Nanobody design against an Actinomycetes antibiotic biosynthesis monooxygenase

The binder, a nanobody, covered a surface of the antibiotic biosynthesis monooxygenase made mainly of a helical stretch and the loop following it, where hydrophobic side chains lay among charged ones. All structures, and all effects on binding judged from them, were computed rather than measured.

Target sequence: MLLVCRFATTPDLLARARTALELLTTADGCLGGELGRSVDEPDRWVLTVRFASVDAYRRALSPFPVREHVVPLLSEALADEPATFETLLRAKAGSVEQHESLRA

Starting nanobody: EVQLVESGGGLVQPGGSLRLSCAASGFTFSDYTMAWFRQAPGKEREGVSGIMVFAGITYYADSVKGRFTISSDNAKNTVYLQMNSLRPEDTAVYYCARAASDLTMSLRAEYYDYWGKGTLVTVSS

Predicted starting complex, target first:
Amino acid sequence: MLLVCRFATTPDLLARARTALELLTTADGCLGGELGRSVDEPDRWVLTVRFASVDAYRRALSPFPVREHVVPLLSEALADEPATFETLLRAKAGSVEQHESLRA
Amino acid sequence: EVQLVESGGGLVQPGGSLRLSCAASGFTFSDYTMAWFRQAPGKEREGVSGIMVFAGITYYADSVKGRFTISSDNAKNTVYLQMNSLRPEDTAVYYCARAASDLTMSLRAEYYDYWGKGTLVTVSS
């Protein structure tokens, strides 16, 4: 499960994303995340978070601190492009794992 | 059978307010993303607002941010769209839609698989 949220520059985005990453990456089944800024469009940002499963993603969104601090940030994401992806291939050190789609 | 029934449309003056309701049935409400779309005559259907019901994540088209508020009442299986500061360009048929799951965080119509019949909102002097 991949979360890929896109943002325009907003006040305190970096600080808010730091809190979000701290909270989300503490969850069981969170594999990590990053905040980046576009090299071509300096007012465009991306938050990426990787989860072991869809269930891990759903569980990570349940705790009250996440709902209080992370959900408002995610609600500011640009809605004109998809933000949630099922992981079909995962690779590390030249080894590729294939995951079955939840869709046929 | 999945059913989505919109209500609350009508005629309202510019600057006025209106609240739309979407009563949902035939599925577990909290497992899905719900959204409002609208279509004006001669135009393509466009996304207005969405809510991931489980997590409470909301999102809005730029044209309605600050004026419209989406919410849900999980006990009543109902999604609301509070529309404030209405403008003539908000005139459209408003549709309630359900995404295939709670994974959708986008206002692109192709990601939604069930649709209501719509409710007409007319903003006119």

Numbering is sequential along each chain, not by an antibody scheme. At the start, the binder's CDR2 loop lay mostly along the target's helices, from Tyr57 to Ser75. CDR3 reached target Val54, Tyr57 and Arg58 and covered the loop from Ala79 to Thr84. Each round was built on the current lead, initially this design.

1. With alanine 55 to valine introduced in CDR2, the predicted verdict for binding was no change. Valine kept alanine's contact with target Leu61, reached target Tyr57 and made a backbone hydrogen bond to target Arg67. However, binder Ile57 lost contact with target Val71 and Ser75, possibly cancelling the gains. The swap was dropped.

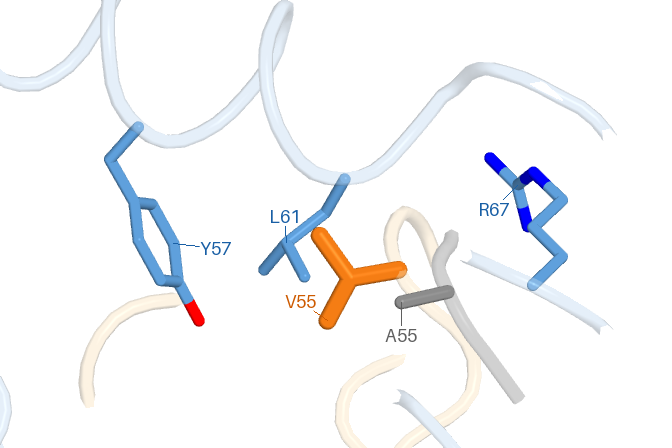
Alanine 55 (gray) to valine (orange), with target Tyr57, Leu61 and Arg67 in blue. In every panel, a dashed line is a polar contact in that particular model; the text goes by what most predictions agree on, which may be fewer bonds.

2. The leucine 103 to valine variant in CDR3 behaved, as modelled, like the current lead. The shorter side chain lost target Val54 but still rested on target Tyr57, and the backbone hydrogen bond to target Thr84 survived. A new salt bridge between binder Asp31 and target Arg58 may have compensated. Leucine stayed.

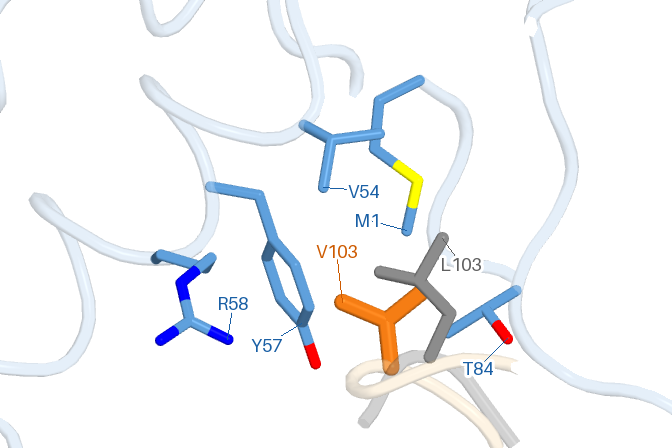
Leucine 103 to valine, with target Val54, Tyr57 and Thr84.

3. Bottom line on phenylalanine 54 to histidine, threonine 58 to arginine and tyrosine 59 to phenylalanine, all in CDR2: predicted binding was essentially unaffected. Histidine gave up the packing against target Arg58, while binder Phe59 still met target Ala79. Binder positions 54 and 58 kept their hydrogen bonds to target Arg67 and Ser75, presumably because these used the backbone. None was kept.

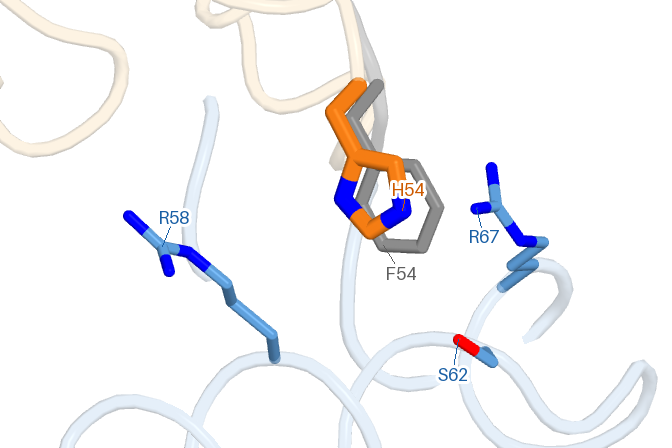
Phenylalanine 54 to histidine, with target Arg58, Ser62 and Arg67.

4. With arginine 108 to tyrosine applied in CDR3, binding was predicted to be maintained. Arginine had only grazed target Asp80, whereas tyrosine hydrogen-bonded to its backbone. Such a bond replaces one to water, which may explain the lack of benefit. Arginine stayed.

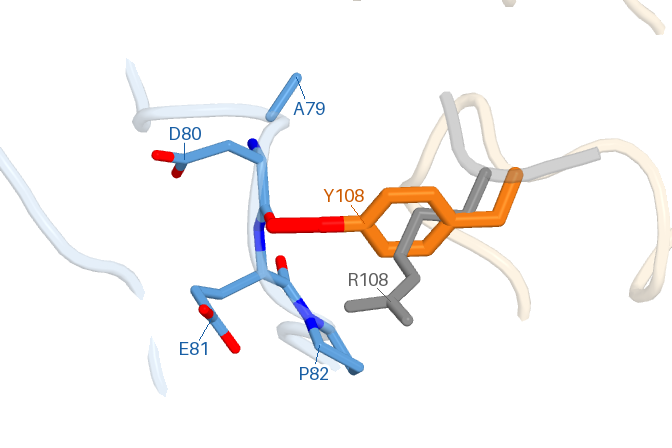
Arginine 108 to tyrosine, with target Ala79 through Pro82.

5. Adding alanine 100 to tyrosine in CDR3 was expected to make binding no different. Both residues merely brushed target Arg103, so the large ring found no real surface to cover. The swap was set aside.

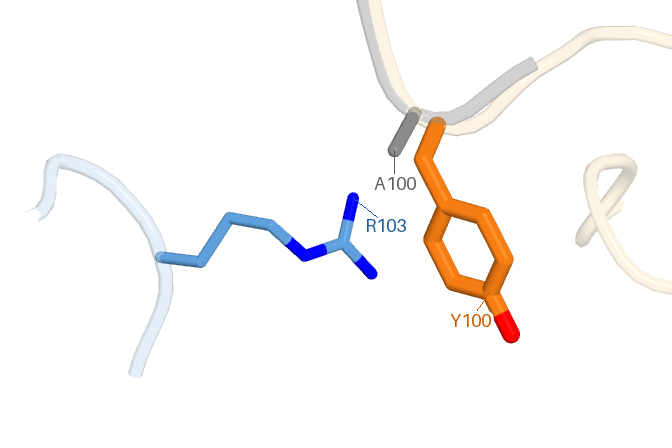
Alanine 100 to tyrosine, with target Arg103.

6. It seemed from the prediction that the serine 106 to leucine variant bound more strongly than the current lead. This CDR3 serine had skimmed target Ala79, Glu81 and Pro82, while leucine settled against target Asp80, Glu81 and Pro82. Even an acidic loop offers nonpolar surface, here a proline ring and side-chain methylene groups, and covering it probably supplied the gain. This became the current lead.

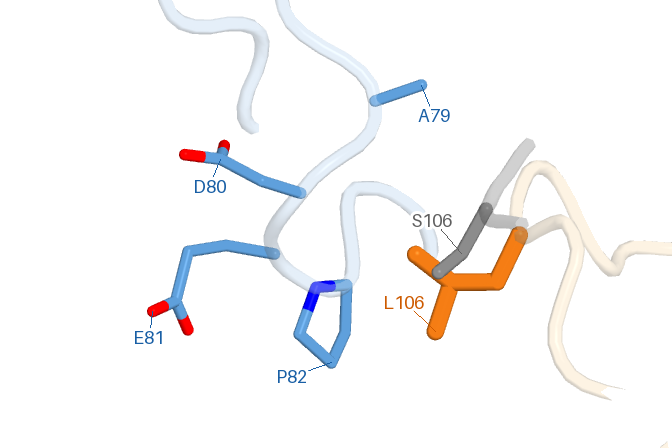
Serine 106 to leucine, with target Ala79, Asp80, Glu81 and Pro82.

7. When methionine 52 to tyrosine was introduced in CDR2, the computed verdict was no change. Methionine only grazed target Tyr57 in this lead, and tyrosine made similarly faint contact with target Tyr57, Arg58 and Leu61. Binder Leu107 gained packing and a backbone-to-backbone hydrogen bond with target Ala79, without evident benefit. The lead stood.

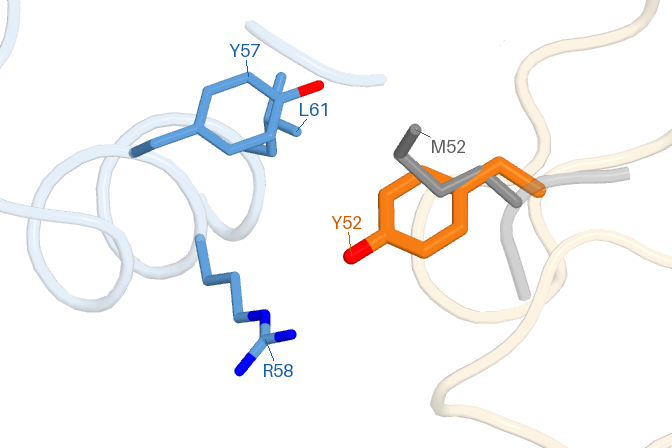
Methionine 52 to tyrosine, with target Tyr57, Arg58 and Leu61.

8. The variant combining methionine 52 to tyrosine, serine 101 to aspartate and methionine 105 to isoleucine behaved as an improved binder in the model. In CDR3, Asp101 formed a salt bridge with target Arg103 where serine had lacked a steady partner, and Ile105 preserved the packing against target Ala83 and Thr84. Binder Tyr52 now leaned on target Tyr57. Binder Asp102 and Leu103 also engaged target Arg103, and binder Leu107 paired its backbone with target Ala79. Charge pairing was a plausible cause, since Tyr52 alone had been neutral, but its share was not isolated. All three swaps were carried forward.

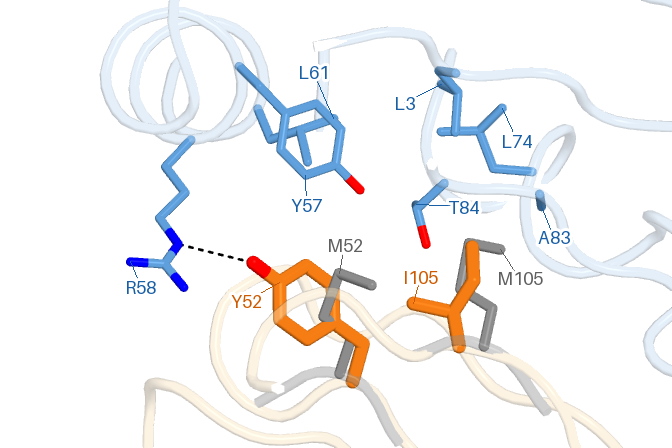
Methionine 105 to isoleucine and methionine 52 to tyrosine, with target Tyr57, Ala83 and Thr84.

9. Bottom line on isoleucine 57 to aspartate, tyrosine 59 to lysine and aspartate 101 to tyrosine: far poorer predicted binding. The variant could not be placed reliably on the target. In the lead, Ile57 had covered target Leu74 and Ser75, Tyr59 had covered target Ala79, and Asp101 had paired with target Arg103. Putting charges at packing positions while removing a salt bridge probably hurt, though the effects were inseparable. All were discarded.

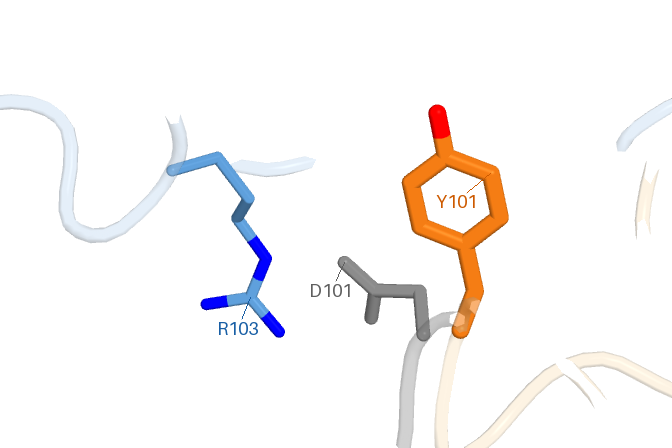
Aspartate 101 to tyrosine, laid onto the earlier design's pose, with target Arg103.

10. With leucine 103 to phenylalanine applied, predicted binding was sharply reduced. The ring kept target Val54 and Arg103 and reached target Met1 and Thr84, but lost target Tyr57 and the backbone hydrogen bond to Thr84. Binder Ile105 also slipped off target Thr84, although binder Tyr59 gained target Ala77. The extra bulk may have unseated CDR3, and leucine was retained.

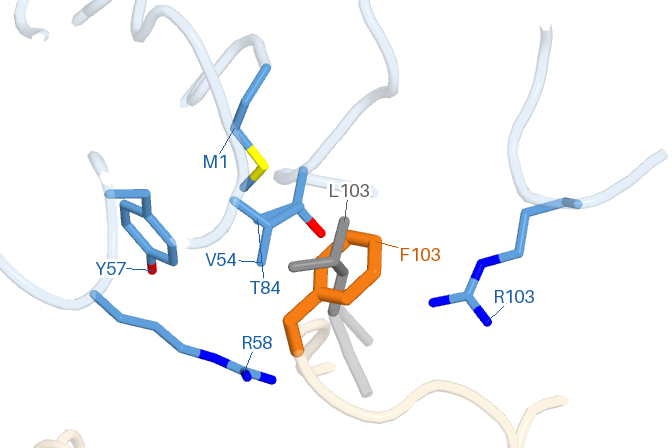
Leucine 103 to phenylalanine, with target Met1, Val54, Tyr57 and Thr84.

11. Adding leucine 103 to tyrosine was expected to make binding much weaker. No dependable pose emerged to compare with leucine's fit among target Val54, Tyr57 and Arg103. Together with the valine and phenylalanine results, this suggested a space too tight for an aromatic ring. The lead was unchanged.

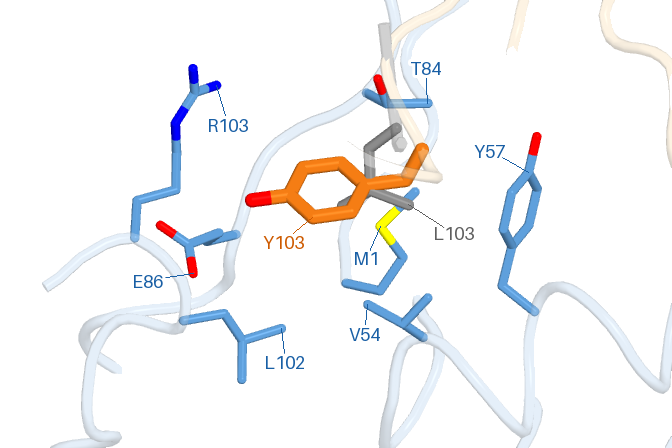
Leucine 103 to tyrosine, with target Val54, Tyr57, Thr84 and Arg103.

12. It seemed from the model that the aspartate 102 to glutamate variant bound about as strongly as the current lead. This CDR3 aspartate had bridged target Arg58 and Arg103, but the longer glutamate held only Arg58. Binder Leu103 also lost target Arg103. Binder Asp101 may have been partner enough for that arginine. The swap was not kept.

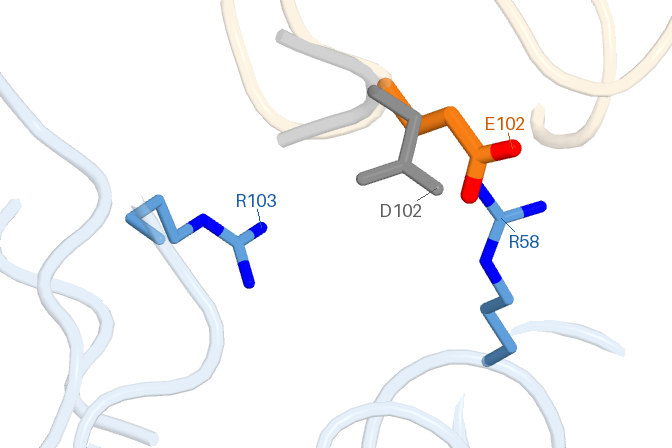
Aspartate 102 to glutamate, with target Arg58 and Arg103.

13. When phenylalanine 29 to valine in CDR1 and valine 53 to isoleucine in CDR2 were introduced, the predicted verdict was improvement. Neither position had steady contact with the target before or after, and the only new contact was binder Tyr59 against target Ser75. An indirect shift of the loops was possible, but the contacts did not establish a cause. Both swaps entered the current lead.

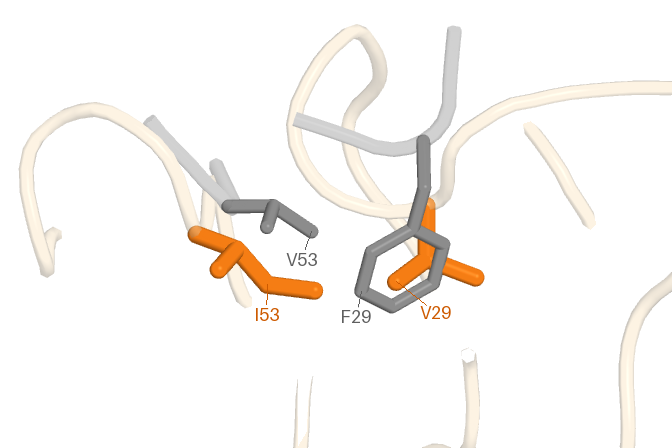
Phenylalanine 29 to valine and valine 53 to isoleucine, with no target residue near enough to draw.

14. The variant with tyrosine 52 to lysine, alanine 55 to valine and leucine 106 to phenylalanine was modelled as a severely compromised binder. Position 52 still only grazed the target, and Val55 kept target Leu61, but Phe106 lost leucine's hold on target Asp80 through Pro82. Binder Tyr59, Asp102 and Ile105 lost target Ser75, Arg103 and Thr84, respectively. Losing Leu106 was a likely contributor, though this was not tested alone. All three were dropped.

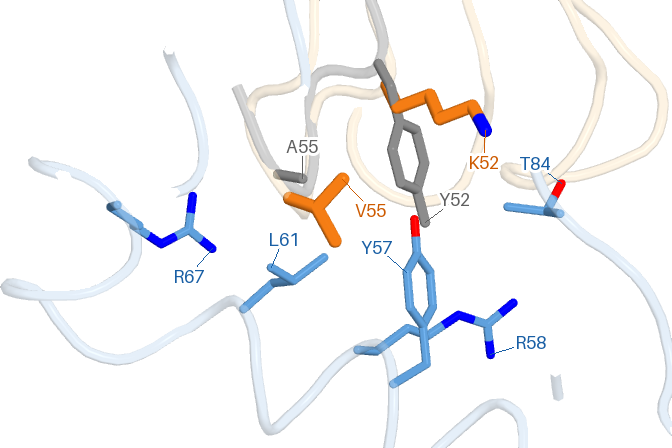
Alanine 55 to valine and tyrosine 52 to lysine, with target Tyr57, Leu61 and Thr84.

15. Bottom line on tyrosine 59 to asparagine and isoleucine 105 to valine: much poorer computed binding. Asn59 kept target Ala79 but lost Ser75, and Val105 only brushed target Ala83 where isoleucine had covered Ala83 and Thr84. Binder Leu107 lost its backbone bond to target Ala79, and binder Arg108 came off target Asp80. The smaller side chains apparently loosened the hold on this loop, despite a new hydrogen bond from binder Tyr52 to target Arg58. Neither was kept.

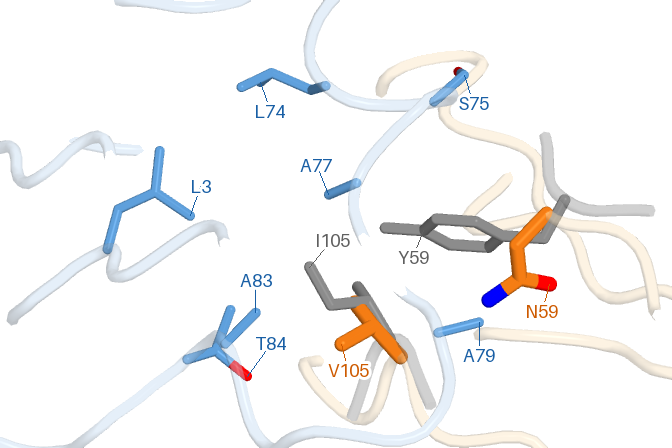
Tyrosine 59 to asparagine and isoleucine 105 to valine, with target Ser75, Ala79, Ala83 and Thr84.

16. With leucine 103 to methionine, threonine 104 to leucine and leucine 106 to tyrosine applied in CDR3, modelled binding was greatly reduced. Met103 lay against target Met1 and Thr84 instead of Val54 and Arg103, and lacked the backbone bond to Thr84. Leu104 covered target Ala83 and Thr84 where threonine had made little contact, and Tyr106 kept leucine's partners. Binder Tyr59, Asp102 and Ile105 lost target Ser75, Arg103 and Ala83, respectively. New packing seemed to come at the expense of established contacts, and the lead stood.

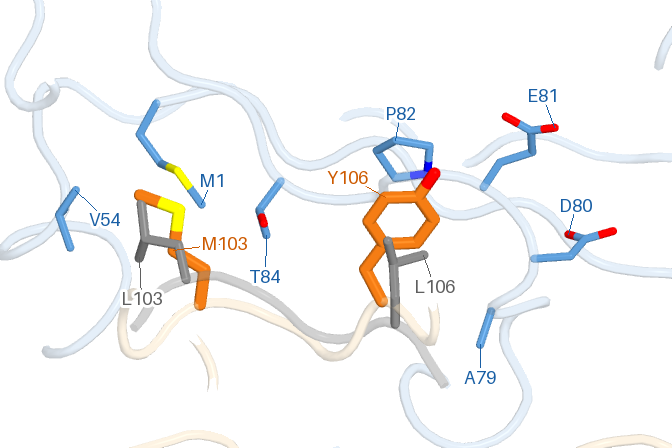
Leucine 103 to methionine and leucine 106 to tyrosine, with target Met1, Val54, Pro82 and Thr84.

17. Adding phenylalanine 54 to tryptophan and isoleucine 57 to glutamine was predicted to make binding far weaker. In the lead, Phe54 had rested on target Arg58 and bonded through its backbone to target Arg67, while Ile57 met target Leu74. The variant's placement was too uncertain to interpret, so the larger ring, the polar glutamine or both could have been responsible. Neither was adopted.

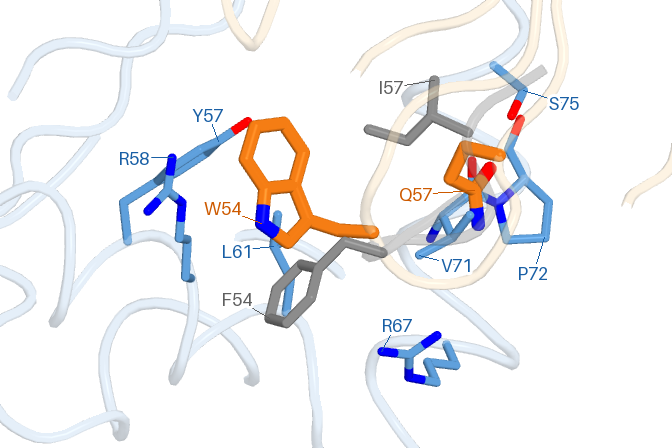
Phenylalanine 54 to tryptophan and isoleucine 57 to glutamine, laid onto the earlier design's pose, with target Arg58, Arg67, Val71 and Ser75.

The best design came from round 13 and carried Val29, Tyr52, Ile53, Asp101, Ile105 and Leu106. It was predicted to bind far better than the start, with moderate confidence in its interface.

Final nanobody: EVQLVESGGGLVQPGGSLRLSCAASGFTVSDYTMAWFRQAPGKEREGVSGIYIFAGITYYADSVKGRFTISSDNAKNTVYLQMNSLRPEDTAVYYCARAADDLTILLRAEYYDYWGKGTLVTVSS

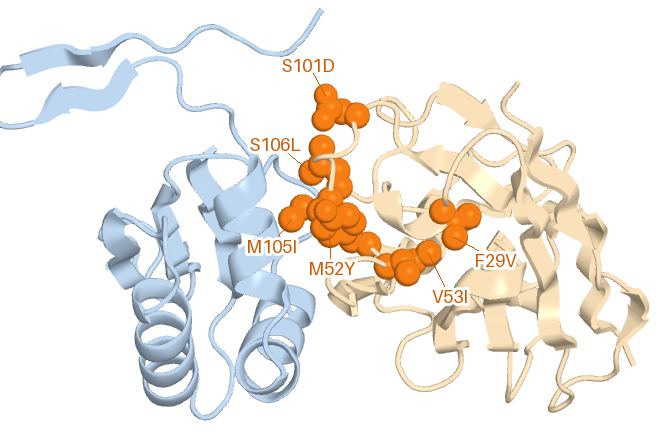
The final complex, with the target pale blue, the binder pale orange and side chains differing from the start as orange spheres.

For this target, the predictions favored a CDR3 combining acidic and branched aliphatic side chains. Binder Asp101 and Asp102 met target Arg103, with Asp102 also bridging target Arg58, and glutamate was tolerated at 102. Position 103 suited leucine or valine, with its backbone bonded to target Thr84. Binder Ile105 and Leu106 covered the target loop from Asp80 to Thr84, supported by hydrogen bonds from binder Leu107 and Arg108. Leu106 was the only gain traced to a single swap.

In CDR2, the predictions favored hydrophobic packing from Phe54, Ala55 and Ile57 along the helices, a backbone bond from Thr58, and an aromatic ring at 59, although histidine at 54 and valine at 55 were tolerated. Binder Val29 and Ile53 helped as a pair without steady target contact. The clearest thing to avoid was an aromatic ring at binder position 103. Combined swaps also argued, less directly, against polar or charged replacements for binder Ile57 and Tyr59, a smaller residue at 105 and aromatic rings at 106.